A binder at this site has to satisfy a mixed surface, where hydrophobic side chains on strands and helices lie beside loops bearing charges and backbone polar groups. The target is a cyclic nucleotide-binding domain protein from Levilinea saccharolytica, and the binder is a nanobody. All structures and effects on binding described here are computed predictions, not laboratory measurements.

Target sequence: MIKMVEMLRQGIAQLPFFRDLTGDQLARIQPLLTEERFHAGQVVFDQGHAASRLYILVEGQVVIRYKPYDGPPLDVTHVPPGGVFGWSAALQRQNYTSAAVAETDSTAYCLSTDALQSLCCQDPQAGAVLLEHLATVIAERLRATHAQILGLLTQGLDANGDCGKGETP

Starting nanobody: QVQLVESGGGLVQPGGSLRLSCAASGFTLSDYWLYWVRQAPGKGPEWLSHMSDDGSSIKYTDSVKGRFTISRDNAKNTLYLQMNSLKPDDTAVYYCVALEAFEATEEYWGQGTQVTVSS

This is the structural model for those sequences.
Amino acid sequence: MIKMVEMLRQGIAQLPFFRDLTGDQLARIQPLLTEERFHAGQVVFDQGHAASRLYILVEGQVVIRYKPYDGPPLDVTHVPPGGVFGWSAALQRQNYTSAAVAETDSTAYCLSTDALQSLCCQDPQAGAVLLEHLATVIAERLRATHAQILGLLTQGLDANGDCGKGETP
Amino acid sequence: QVQLVESGGGLVQPGGSLRLSCAASGFTLSDYWLYWVRQAPGKGPEWLSHMSDDGSSIKYTDSVKGRFTISRDNAKNTLYLQMNSLKPDDTAVYYCVALEAFEATEEYWGQGTQVTVSS
Repeated sequence: MIKMVEMLRQGIAQLPFFRDLTGDQLARIQPLLTEERFHAGQVVFDQGHAASRLYILVEGQVVIRYKPYDGPPLDVTHVPPGGVFGWSAALQRQNYTSAAVAETDSTAYCLSTDALQSLCCQDPQAGAVLLEHLATVIAERLRATHAQILGLLTQGLDANGDCGKGETP
Repeated sequence: QVQLVESGGGLVQPGGSLRLSCAASGFTLSDYWLYWVRQAPGKGPEWLSHMSDDGSSIKYTDSVKGRFTISRDNAKNTLYLQMNSLKPDDTAVYYCVALEAFEATEEYWGQGTQVTVSS
């Protein structure tokens, strides 16, 4: 048990998304992650579907695909191992604004918005560190200020609303 | 803070040409997928052409292929649509659109410019 957790924690620490977190912070976040596997060609999430999960790609390749109204599908970006996708779930969106499709057999860690909200409620310091880290990564990608993105992230959590409802495992 | 402004529309005779411009402010066009859409009176929007953020993928709908050319001037932060051999059926409001290339989380539209093709 402890040896398995240490091995997994060291493995995720190599991913760019987790690299700046302390061992204590990783230990708090790691139980919230689920591992999912996708076959080549499998849709991870679809454009217009409920946005509830953020993904960190471990192995394989994922494409972000957008279909405008009468236009053809656009492969707008390719997510390599270590990349994060599903940002609509983090950004106060009800629905994904694009699709994510596995280009090859892929493995990803998944973090739900419910799990993120629970972390922020139960361990506000660890939650704040993760939100600050997400805001940094998102702001760089969207050419927005860190403060604007942090505001959106915290507002999304407030809109989901129930920090005081006492959900303990 | 993000803005797209189209210009260059107007009245033109059949067979004529127009060049539409779309000036961007508040962001760099070459970080975005770019496309042109038009909407004729009483009809839904029609996608016309797109250009990928790095410019390596350019496509056109069949009705404008060979007549319209999408291009970009990065120094001016401006997208263009050169429209040749115009027909009455090309009469519409023309919009430029910038699609955020990270995960398509934002889609910015200009205000549109009217093109009228009439004798």

Residues are numbered sequentially along each chain, without an antibody numbering scheme. Each trial edits the baseline, the best design so far.

## Trial 1: position 99

The edit is leucine 99 to alanine, in CDR3, where the leucine rests against target Tyr66. The variant ranks far lower. No reliable pose emerges, perhaps because a methyl group is too small to cover the ring.

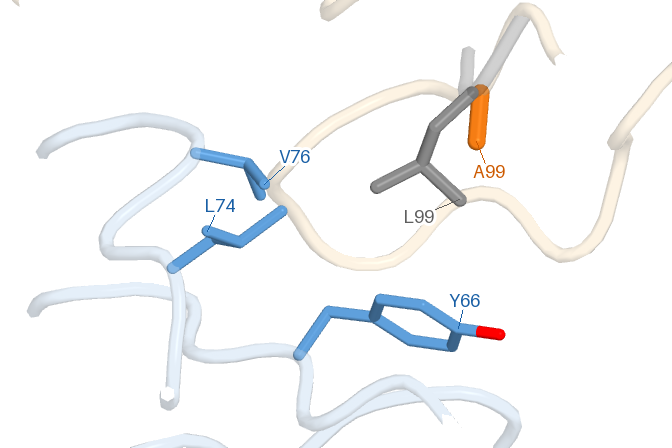
Leucine 99 to alanine, overlaid on the baseline pose near Tyr66, Leu74 and Val76, with the old side chain gray, the new one orange and target residues blue. Here and below, any dashes link polar atoms that lie close in one sampled model; only those that persist from model to model count as bonds in the text.

## Trial 2: position 99

Leucine 99 to isoleucine reshapes the side chain touching target Tyr66. The ranking is essentially unchanged. Isoleucine keeps that contact, suggesting that hydrophobic bulk matters more than branching, although binder Glu106 loses its salt bridge to target Arg93.

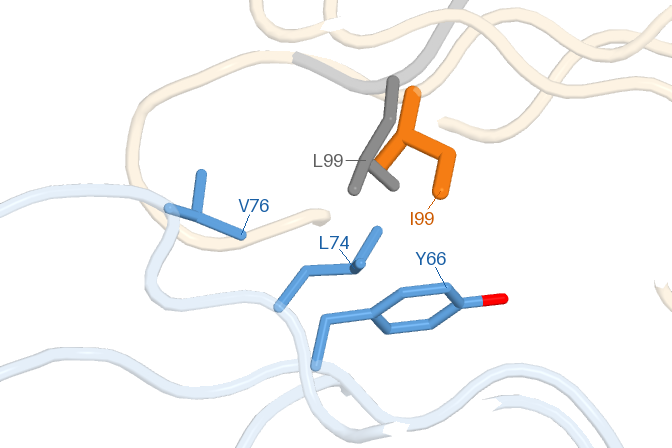
Leucine 99 to isoleucine, with target Tyr66, Leu74 and Val76.

## Trial 3: position 106

Glutamate 106 to valine replaces the CDR3 residue paired with target Arg93. This design ranks lower. Valine finds no lasting contact. The missing charge may be responsible, but the bridge alone is an incomplete explanation, since trial 2 loses it without penalty.

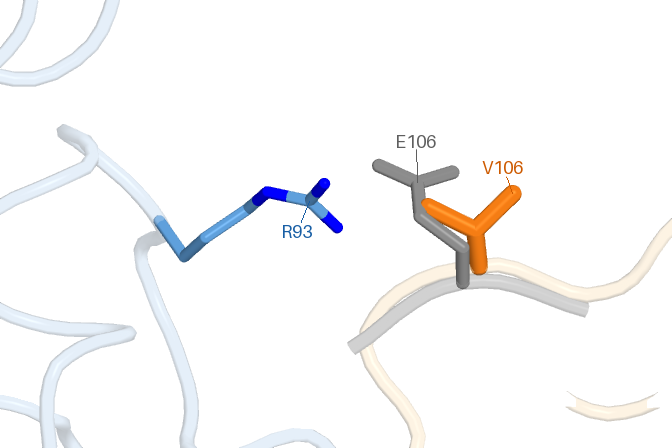
Glutamate 106 to valine, with target Arg93.

## Trial 4: position 35

In CDR1, tyrosine 35 to arginine changes a residue lying against target Pro68. The variant ranks higher and becomes the baseline. Arginine keeps the proline contact and adds a salt bridge to target Asp70. That aspartate also gains contacts with framework Val37 and Trp47, including a backbone-to-backbone hydrogen bond with Trp47. The charge pair probably helps seat this target loop.

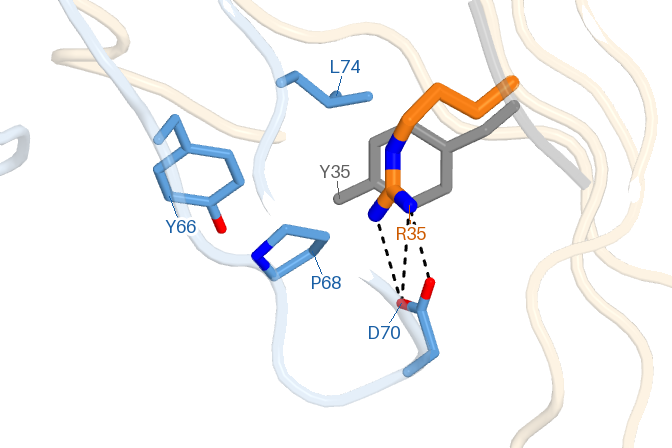
Tyrosine 35 to arginine, with target Tyr66, Pro68, Asp70 and Leu74.

## Trial 5: position 103

Next is glutamate 103 to arginine, in CDR3. The glutamate nestles against target Ile64, Phe85, Gly86 and Trp87, hydrogen-bonding to the backbone of the last two, while its own backbone bonds to target Thr97 and Ser98. The design ranks much lower. It has no dependable pose, probably because the longer, positive side chain cannot accept hydrogen bonds from backbone amides.

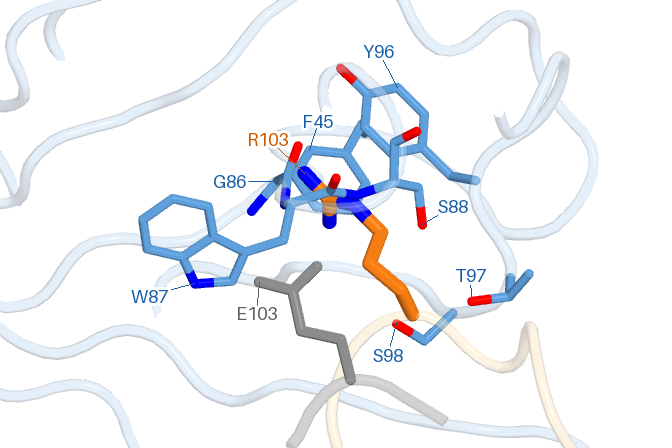
Glutamate 103 to arginine, overlaid on the baseline pose near target Gly86, Trp87, Thr97 and Ser98.

## Trial 6: position 105

Threonine 105 to valine alters a CDR3 residue whose backbone hydrogen-bonds to target Arg93. The two designs rank about level. Valine only grazes target Ser88 and Thr97. Binder Glu103 gains hydrogen bonds to target Ser88, possibly offsetting losses that include the Glu106 salt bridge.

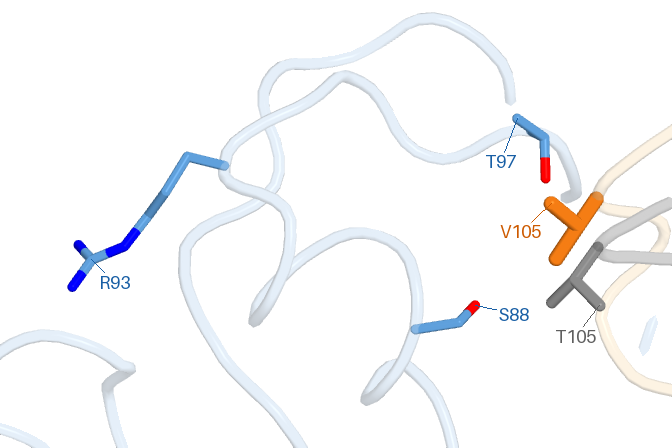
Threonine 105 to valine, with target Ser88, Arg93 and Thr97.

## Trial 7: position 105

Threonine 105 to serine trims a methyl group from the same residue, bonded through its backbone to target Arg93. Again the ranking hardly moves. Serine just brushes target Ser88 and Thr97, and these small side chains seem to contribute little.

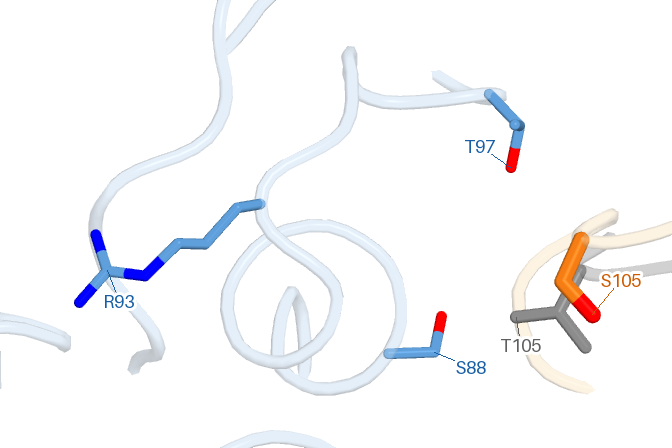
Threonine 105 to serine, with target Ser88, Arg93 and Thr97.

## Trial 8: position 102

Phenylalanine 102 to leucine replaces a CDR3 ring that leans on target Trp87, Arg141 and Leu142. The variant ranks alongside the baseline. Leucine reaches all three, so this helical patch apparently does not require an aromatic partner.

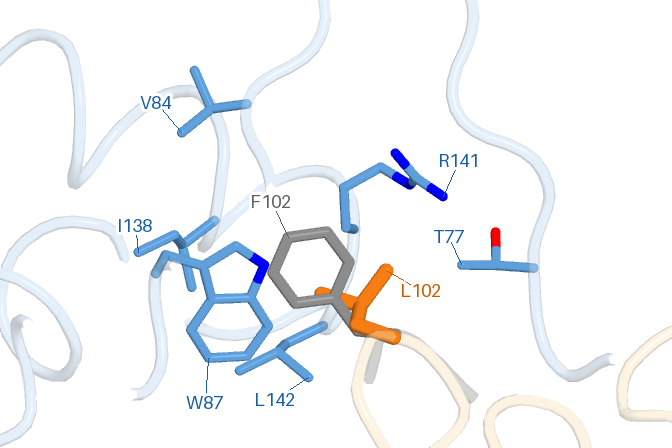
Phenylalanine 102 to leucine, with target Trp87, Ile138, Arg141 and Leu142.

## Trial 9: position 103

Glutamate 103 to proline revisits the residue bonded to the backbone of target Gly86 and Trp87. It ranks far lower. The model finds no convincing pose. Like arginine, proline lacks the carboxylate that likely anchors CDR3, and it also removes a backbone NH.

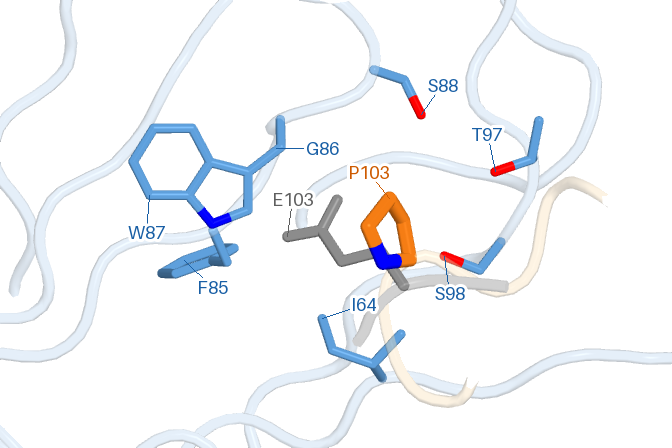
Glutamate 103 to proline, overlaid on the baseline pose near target Ile64, Phe85, Gly86 and Trp87.

## Trial 10: position 35

Arginine 35 to lysine changes the residue that touches target Pro68 and pairs with Asp70. The result ranks much lower. Lysine merely skims target Tyr66 and forms no bridge, while binder Val37 and the Trp47 backbone lose their hold on Asp70. Charge alone appears insufficient without arginine's reach and broad guanidinium group.

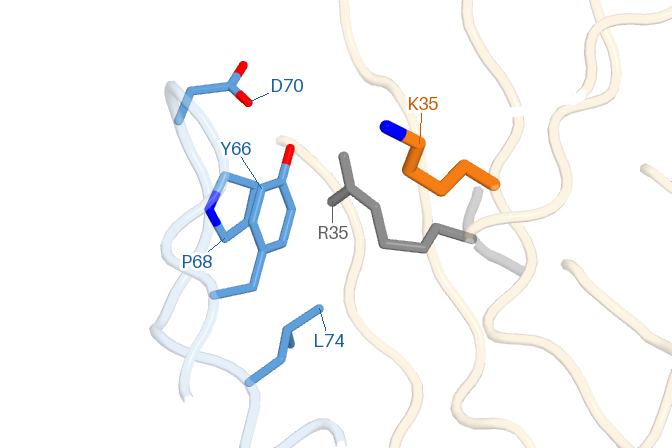
Arginine 35 to lysine, with target Tyr66, Pro68, Asp70 and Leu74.

## Trial 11: position 33

Tryptophan 33 to tyrosine edits a CDR1 residue that covers target Val76 and hydrogen-bonds to its backbone. The baseline ranks higher than this variant. Tyrosine touches target Leu74 and Val76 but lacks the hydrogen bond, which probably depends on the indole NH.

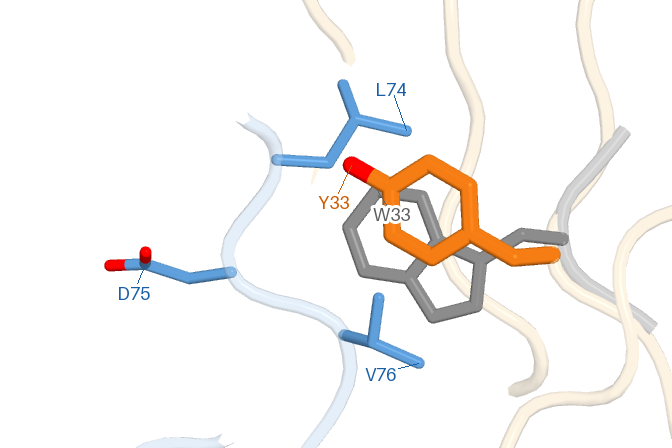
Tryptophan 33 to tyrosine, with target Leu74, Asp75 and Val76.

## Trial 12: position 105

With threonine 105 to leucine, the edit again falls on the residue whose backbone bonds to target Arg93. This variant ranks higher and is carried forward. Leucine keeps that bond and reaches target Leu142, while binder Phe102 gains target Ile138 and binder Glu103 loses its bond to target Thr97. The longer side chain likely finds hydrophobic surface that threonine, valine and serine miss.

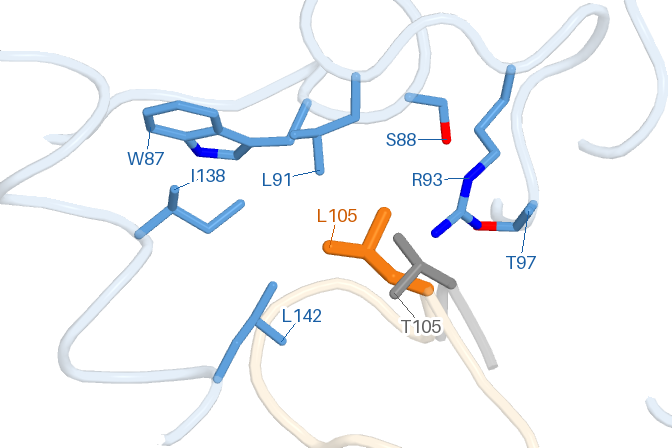
Threonine 105 to leucine, with target Trp87, Arg93, Ile138 and Leu142.

## Trial 13: position 107

Glutamate 107 to leucine replaces a CDR3 residue that both lies against target Tyr66 and hydrogen-bonds to it. The design ranks far lower. Leucine still touches the tyrosine but cannot hydrogen-bond through its side chain, and binder Phe102 loses target Ile138. Hydrophobic contact alone seems inadequate.

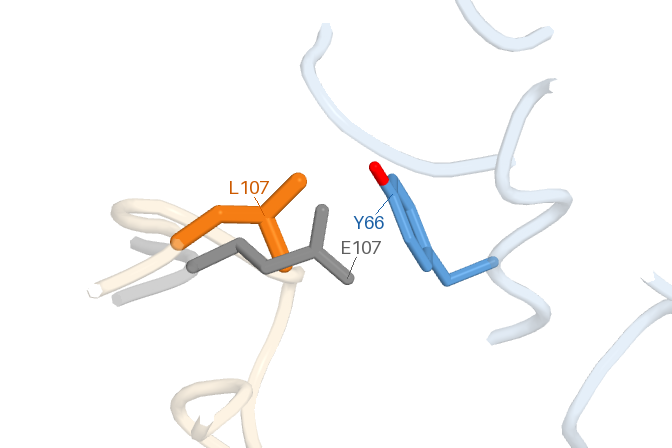
Glutamate 107 to leucine, with target Tyr66.

## Trial 14: position 100

Glutamate 100 to threonine changes a CDR3 residue in only faint contact with target Val76 and Leu142. It ranks much lower. Threonine has no steady partner, and binder Ala104 lets go of target Tyr66 and Thr97. So slight a direct contact does not explain the drop; the glutamate may support the loop's shape.

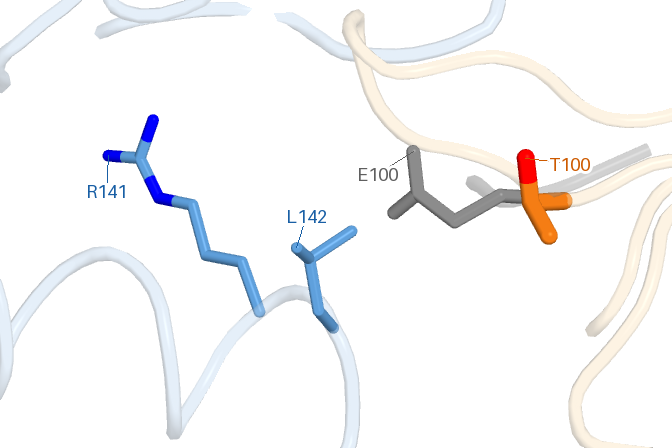
Glutamate 100 to threonine, with target Arg141 and Leu142.

## Trial 15: position 35

Arginine 35 to isoleucine puts a hydrocarbon in place of the partner of target Pro68 and Asp70. The variant ranks lower. Isoleucine scarcely reaches target Pro68 and Leu74, and binder Val37 and Pro45 lose Asp70. The missing salt bridge is a likely cause, though the contacts do not explain why lysine costs more.

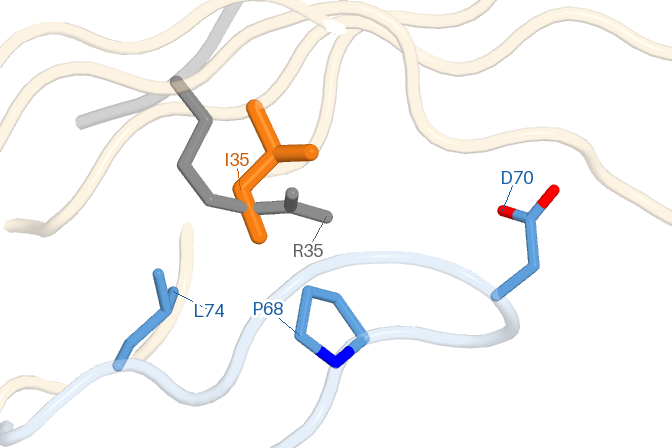
Arginine 35 to isoleucine, with target Pro68, Asp70 and Leu74.

## Trial 16: position 107

Glutamate 107 to aspartate shortens the side chain that touches and hydrogen-bonds to target Tyr66. The design ranks far below the baseline. The hydrogen bond survives, but the packing disappears, as does binder Leu105's contact with target Leu142. Together with trial 13, this suggests that both length and a polar tip matter.

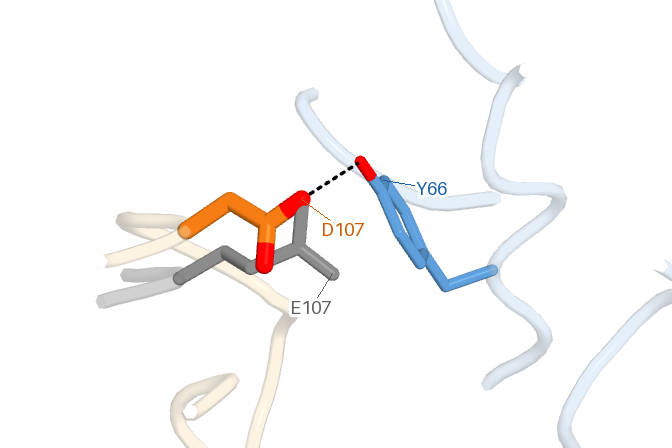
Glutamate 107 to aspartate, with target Tyr66.

## What the target wants

The best design is that of trial 12, combining tyrosine 35 to arginine with threonine 105 to leucine. It ranks far higher than the start, with a confidently predicted interface.

Final nanobody: QVQLVESGGGLVQPGGSLRLSCAASGFTLSDYWLRWVRQAPGKGPEWLSHMSDDGSSIKYTDSVKGRFTISRDNAKNTLYLQMNSLKPDDTAVYYCVALEAFEALEEYWGQGTQVTVSS

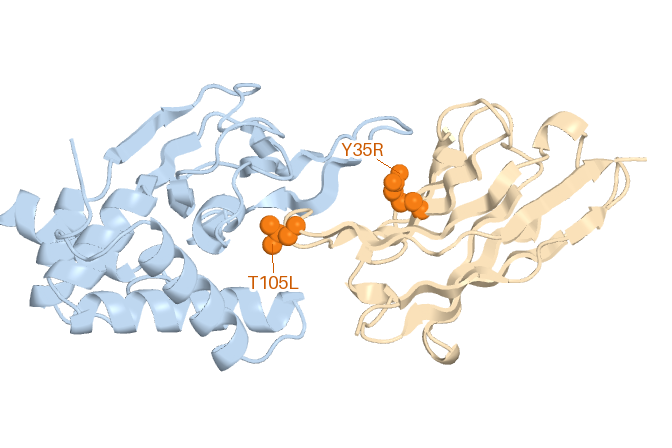
The final complex, with the target pale blue, the binder pale orange and the side chains that differ from the start as orange spheres.

The predictions favor a CDR3 anchored by Glu103 against the backbone of target Gly86 and Trp87. Target Tyr66 is best served by a bulky aliphatic residue at binder position 99 and a full-length glutamate at 107. The helical patch suits phenylalanine or leucine at 102 and leucine at 105. Glu100 and Glu106 are worth keeping, though their roles are less clear.

In CDR1, the predictions favor Arg35 for target Asp70 and Trp33 for the backbone of target Val76. They argue against shrinking position 99 to alanine, replacing the CDR3 glutamates, or assuming that similar residues are interchangeable: lysine at 35, aspartate at 107 and tyrosine at 33 all rank lower.